Student: The target is a GNAT family N-acetyltransferase from Streptomyces.

Target sequence: MLFDDQGCGIGLKVMRYEFAAARGDAYDDNWLVVRGEVVTPEGRRTFTEPCLLTDEARRLSAWLREAAADGGAPAVLDFIEPTLTFRRVPEGVRVGLAHAGPGLPDAVDVRVGPAGLLRAADAWDAELAPFPAR

Starting minibinder: SERVREMFDRLVEKLREAGNEERVRRVRRLAERLRDAGDLELAERFLLRMAEIFAAEHPAGEAALERVREIAAR

Computed backbone of the complex, before any changes:
């Protein structure tokens, strides 16, 4: 969803809730298994981690839109699990991956403007649609 | 690293008393990953965040959070 004009960056997909059956636990019921595809000049790497709550995933959508509008998005968006972080940088976004698994770069810088950020937010919203908070 | 271990032990102790073995596995997996990477400051933040979540969900979590915060403040 976040790719520069060279095709480098990161794509994120939501695969499923971590636990199929809801048990009434506001956190355990809401962990999402996220698959990331990381493309750099050195190649393609992937990870699959149960690393975002439904609420955190929606915070990422909001953060992307606020960053596109320069509307006060925090400089850094981080989450309970440190698998992913998002940082505003002058030319776009730095996605932190140091704790996403072996063989991944520590971060990927994605040169992307406001339109690219809005397209990423739209794509992420589409990924989230089947996974409401429960 | 002794601080991270102590924070981990206190949180896991309380999570086990509450019977939440899934949460214990999550905390162990990530705390160990962060410690093995040498990122002790992030490990402490993660443990604090997990303690905060526990405190919001369960009466035993307040005691866990208090203890984890005390250790982090040393």
């Amino acid at each position: 969803m976040l790719f520069d004009d060279q095709g480098c960056g990161i794509g994120l997909k939501v695969m499923r809730y971590e636990f199929a059956a809801a048990r009434g636990d506001a956190y355990d019921d809401n962990w999402l298994v996220v698959r990331g595809e990381v493309v750099t000049p050195e190649g393609r790497r992937t990870f699959t981690e149960p690393c975002l709550l439904t609420d955190e995933a929606r915070r990422l959508s909001a953060w992307l839109r606020e960053a596109a509008a320069d509307g006060g998005a925090p400089a850094v968006l981080d989450f309970i699990e440190p698998t992913l972080t998002f940082r505003r940088v002058p030319e776009g976004v730095r996605v932190g991956l140091a704790h996403a698994g072996p063989g991944l770069p520590d971060a990927v810088d994605v040169r992307v403007g406001p339109a690219g950020l809005l397209r990423a937010a739209d794509a992420w919203d589409a990924e989230l649609a089947p996974f409401p908070a429960r | 690293s002794e601080r991270v271990r102590e924070m981990f032990d206190r949180l896991v102790e309380k999570l086990r008393e509450a019977g939440n073995e899934e949460r214990v596995r999550r905390v162990r997996r990530l705390a160990e990953r962060l410690r093995d990477a040498g990122d002790l400051e992030l490990a402490e933040r993660f443990l604090l965040r997990m303690a905060e979540i526990f405190a919001a969900e369960h009466p035993a979590g307040e005691a866990a959070l208090e203890r984890v915060r005390e250790i982090a403040a040393r």

Tutor: All structures and binding changes here are predictions that only experiments could confirm.

Student: The first round is R26N. Binder Arg26 forms salt bridges with target Glu18 and Glu81, rests against Trp31 and hydrogen-bonds to the Pro50 backbone. What happens?

Tutor: Computed binding goes down sharply, and the binder has no reliable placement. Asparagine is short and neutral, so it probably cannot span those partners or balance the two acids. The starting design remains the parent, the design on which the next edit is made.

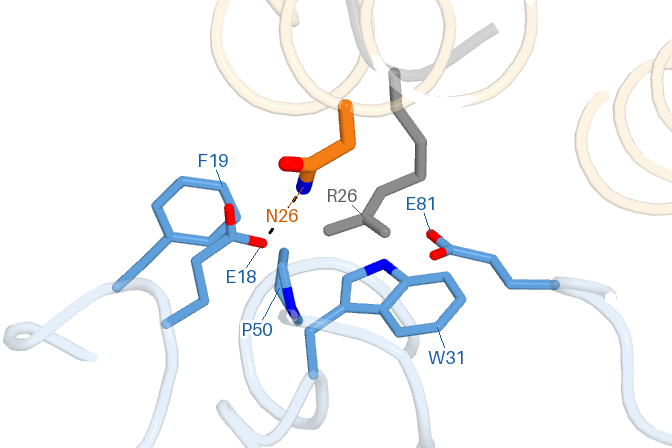
R26N, with the old side chain in gray, the new one in orange, and target Glu18, Phe19, Trp31, Pro50 and Glu81 in blue. Only one of the repeated predictions is pictured each time, with dashes for its possible hydrogen bonds; the text follows the consensus of the predictions, so the two can differ.

Student: What about R26W, putting a large ring among those same partners?

Tutor: Again computed binding falls steeply, leaving the pose uncertain. Bulk alone seems no substitute for arginine's charge and hydrogen bonds.

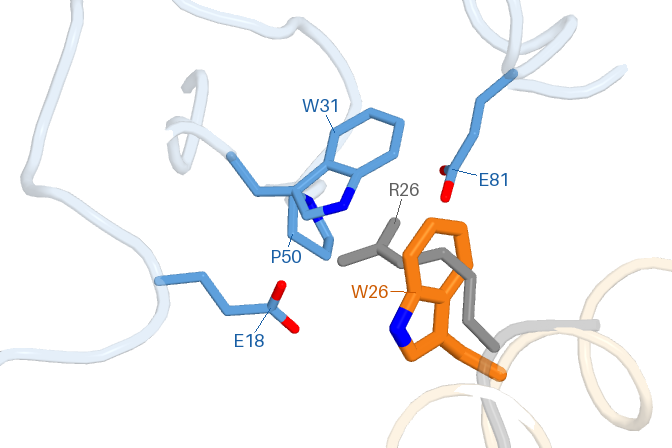
R26W overlaid on the parent's pose, with target Glu18, Trp31, Pro50 and Glu81.

Student: R45K changes a binder arginine in helix 3 that only grazes target Asp78. Does it matter?

Tutor: Computed binding holds about level, so the parent stays. Lys45 forms a salt bridge with Asp78, but binder Asp39 and Leu42 lose their packing against target His99. The gain and losses may cancel.

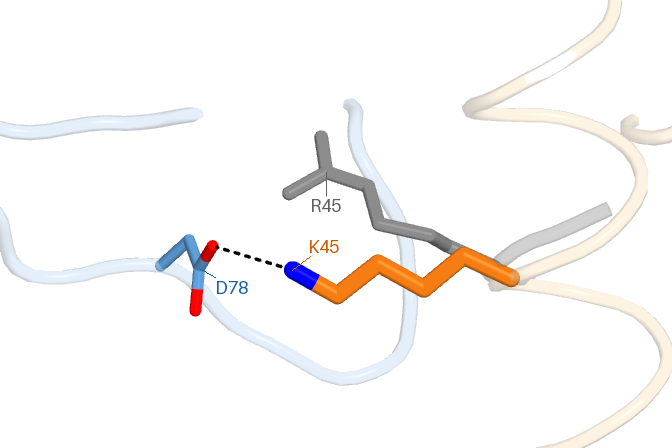
R45K beside target Asp78.

Student: Binder Ile53, also in helix 3, lies against target Tyr27 and Ile80. How does I53K fare?

Tutor: Computed binding goes down, and no clear pose emerges. Those hydrophobic partners are probably poor company for a charged amine.

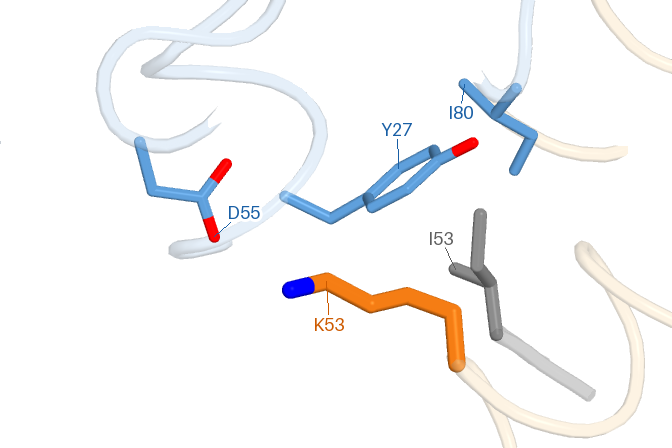
R-group change I53K, with target Tyr27, Asp55 and Ile80.

Student: In binder helix 2, Arg33 pairs with target Glu49 and hydrogen-bonds to the His99 backbone. What does R33M do?

Tutor: It sends computed binding far down, with no dependable pose. Methionine is long and flexible too, which suggests that the charged, hydrogen-bonding tip is what counts.

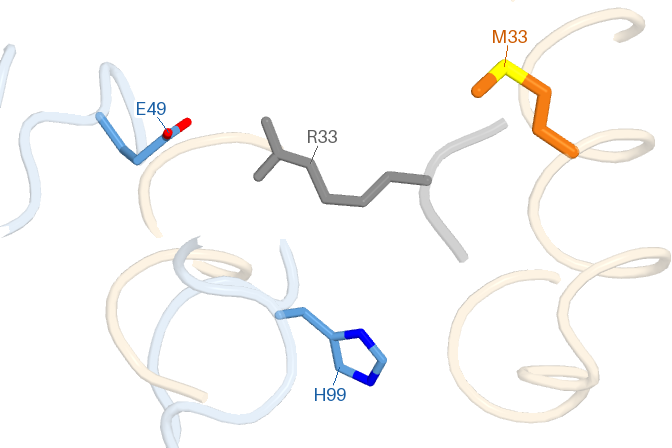
R33M overlaid on the parent's pose, with target Glu49 and His99.

Student: And R23Y? Binder Arg23, early in helix 2, makes salt bridges with target Asp25 and Asp28.

Tutor: There is a large drop in computed binding, and the binder's position becomes unclear. A neutral tyrosine presumably leaves both aspartates without their countercharge.

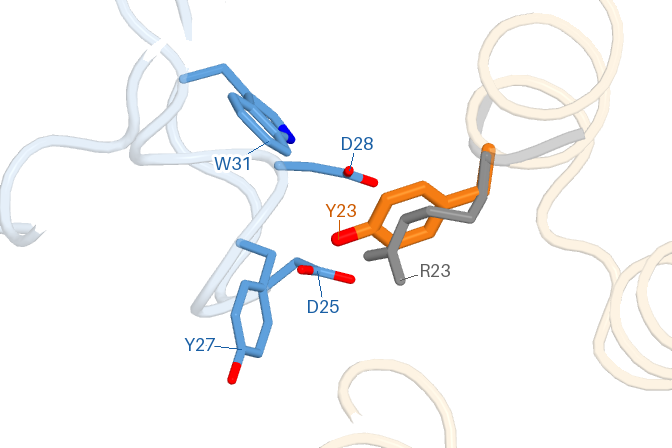
R23Y overlaid on the parent's pose, with target Asp25, Tyr27, Asp28 and Trp31.

Student: R33P returns to the binder arginine that meets target Glu49 and His99. What follows?

Tutor: Computed binding goes down, and the pose is unresolved. Proline also removes the charged tip, the likely cause. It tends to disrupt helices as well, so its smaller penalty compared with methionine is unexplained.

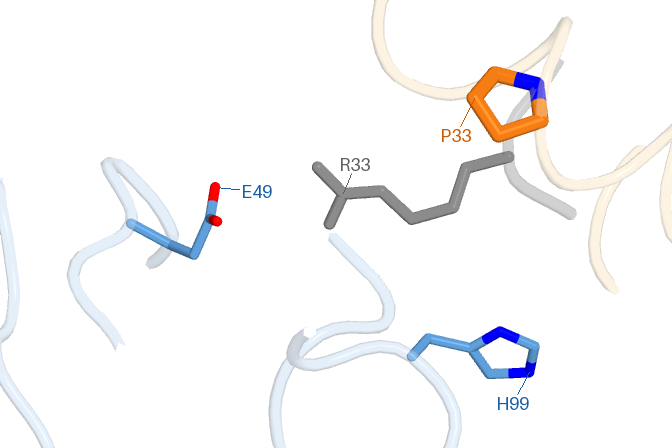
R33P with target Glu49 and His99.

Student: Binder Asn20 sits in a loop, just brushing target Asp25 and Asp28. What comes of N20K?

Tutor: Computed binding goes up, and this variant becomes the parent. Lys20 forms a salt bridge with Asp25. Its length and positive charge plausibly turn a marginal contact into a useful one.

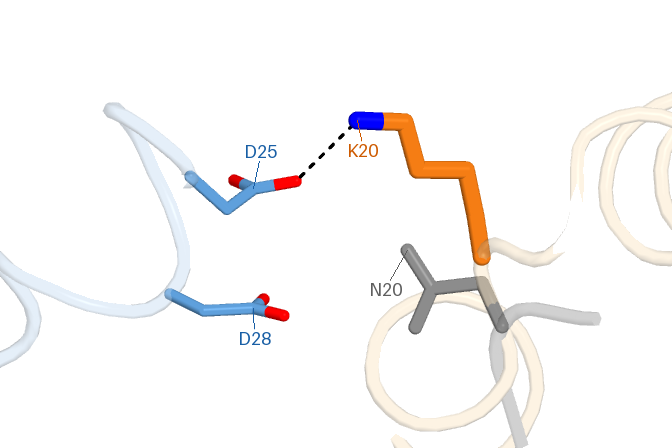
N20K with target Asp25 and Asp28.

Student: Next is L30I, in helix 2, where binder Leu30 leans on target Glu81 and Pro82.

Tutor: That raises computed binding, so Ile30 joins Lys20 in the parent. It touches the same two residues, while binder Arg33 regains a hydrogen bond to the target's His99 backbone that the previous parent lacks. Branching nearer the main chain may subtly adjust the fit.

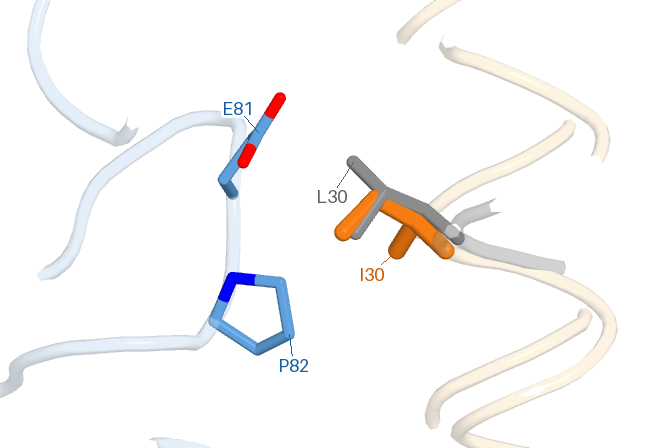
L30I with target Glu81 and Pro82.

Student: Its neighbor, binder Arg29, forms salt bridges with target Glu49 and Glu81 and touches Pro50. What about R29P?

Tutor: Computed binding drops a long way, and the complex has no trustworthy arrangement. Proline removes the charge and may distort helix 2, though this round cannot separate those effects.

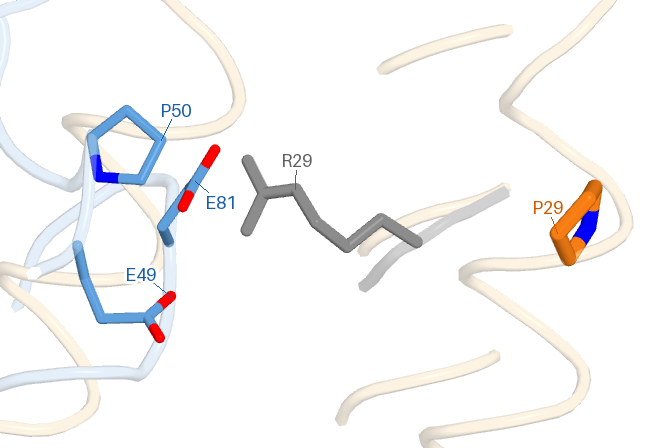
R29P overlaid on the parent's pose, with target Glu49, Pro50 and Glu81.

Student: R26N now comes up on the updated parent, where binder Arg26 still contacts target Glu18, Trp31, Pro50 and Glu81. How does it go here?

Tutor: Computed binding goes down sharply once more. This time there is a pose to read: Asn26 makes only a hydrogen bond to Glu18, and binder Met50 gains contact with target Tyr27. These apparently fall well short of replacing arginine's network.

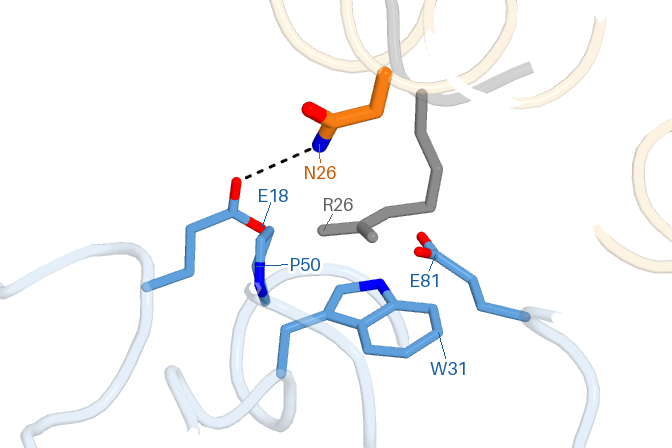
R26N on the updated parent, with target Glu18, Trp31, Pro50 and Glu81.

Student: Binder Glu22, in helix 2, rests on target Phe19. What does E22R bring?

Tutor: A rise in computed binding, and the edit is carried forward. Arg22 keeps the Phe19 contact and also lies against the target's Arg23 and Asp28. The added packing, and the reversal of charge near an acidic patch, may outweigh repulsion from that target arginine.

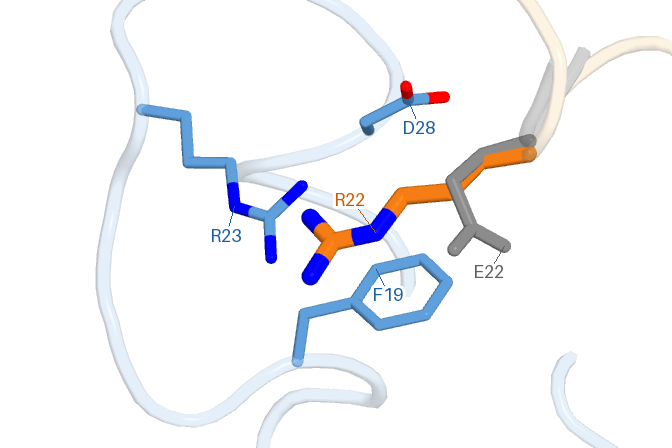
E22R with target Phe19, Arg23 and Asp28.

Student: I53V shortens the binder side chain that meets target Tyr27 and Ile80. What is the effect?

Tutor: Computed binding is essentially unchanged, and the parent keeps isoleucine. Valine reaches both partners. Taken with the lysine result, this suggests that hydrophobic character matters more than exact size.

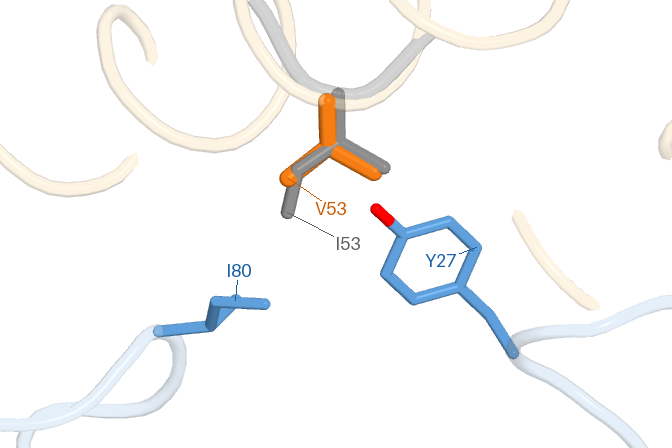
I53V with target Tyr27 and Ile80.

Student: In the current parent, Arg49 on helix 3 pairs with target Asp78, hydrogen-bonds to the Phe79 backbone and lies along Phe79 and Ile80. How about R49A?

Tutor: Computed binding hardly moves, so the edit is not kept. Ala49 has no lasting target contact. Elsewhere, binder Arg33 trades packing against target His99 for a hydrogen bond to its backbone, binder Leu34 replaces Ala37 against that histidine, and binder Phe46 leaves target Glu81. Either the rearrangement compensates, or Arg49 contributes less than its contacts imply.

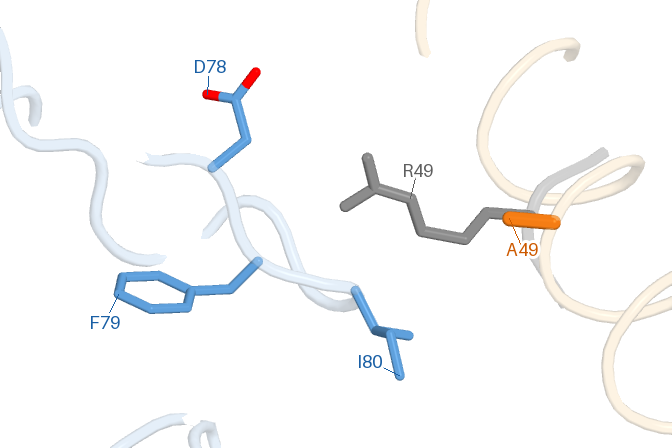
R49A with target Asp78, Phe79 and Ile80.

Student: What does R29K do at the binder position that touches target Glu49, Pro50 and Glu81?

Tutor: It leaves computed binding about where it is, and the parent retains arginine. Lys29 keeps only the Glu49 salt bridge. Given the proline result, a positive charge on an intact helix may be enough here.

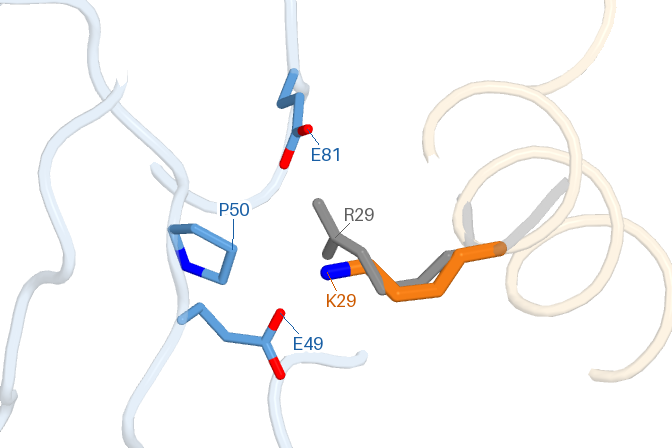
R29K with target Glu49, Pro50 and Glu81.

Student: And R49Y, placing a ring where binder Arg49 meets target Asp78, Phe79 and Ile80?

Tutor: Computed binding stays roughly level, and the parent stands. Tyr49 touches only Ile80, and the contacts with target His99 and Glu81 shift as they do with alanine. Both replacements suggest that the Asp78 salt bridge is dispensable.

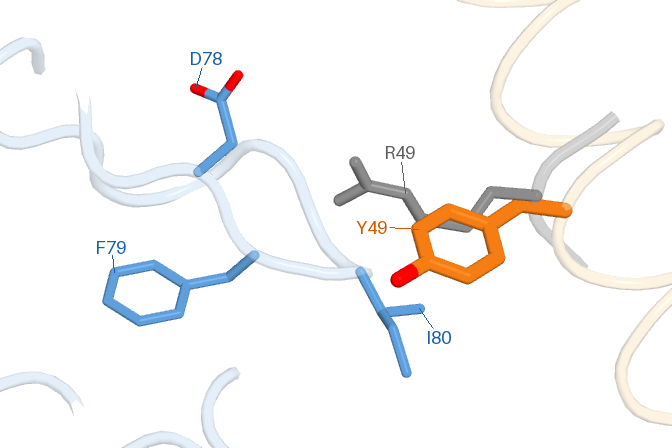
R49Y with target Asp78, Phe79 and Ile80.

Student: Which design comes out best overall?

Tutor: The one carrying N20K+E22R+L30I. Its computed binding is far above that of the starting design, and its interface is predicted with confidence.

Final sequence: SERVREMFDRLVEKLREAGKERRVRRVRRIAERLRDAGDLELAERFLLRMAEIFAAEHPAGEAALERVREIAAR

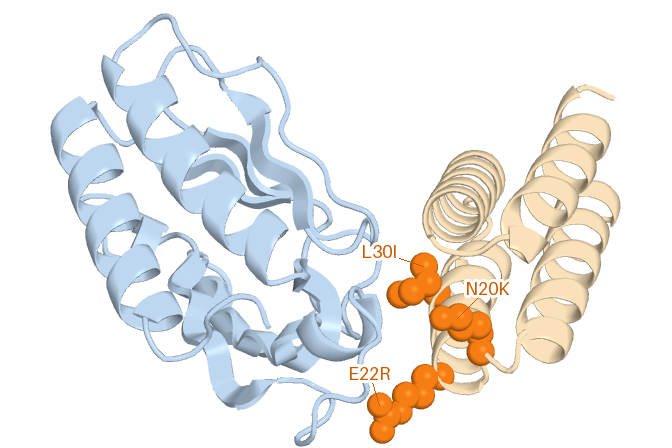
The whole final complex, with the target in pale blue, the binder in pale orange and the N20K+E22R+L30I side chains as orange spheres.

Student: So what does this target want from a binder?

Tutor: The predictions favor long, positively charged side chains along helix 2, facing the target's acids. Binder Arg23 pairs with target Asp25 and Asp28, binder Arg26 with target Glu18 and Glu81, and binder Arg33 with target Glu49. Position 29 also reaches Glu49 and accepts arginine or lysine. Extending this positive face with Lys20 and Arg22 raises computed binding.

They also favor isoleucine over leucine at binder position 30, against target Glu81 and Pro82, and a hydrophobic residue such as isoleucine or valine at 53, against target Tyr27 and Ile80. Binder positions 45 and 49 tolerate the replacements tried, and gaining or losing a salt bridge to target Asp78 makes little predicted difference.

What the predictions discourage is a neutral replacement for binder Arg23, Arg26 or Arg33, proline at 29 or 33 within helix 2, and lysine at the hydrophobic contact made by position 53.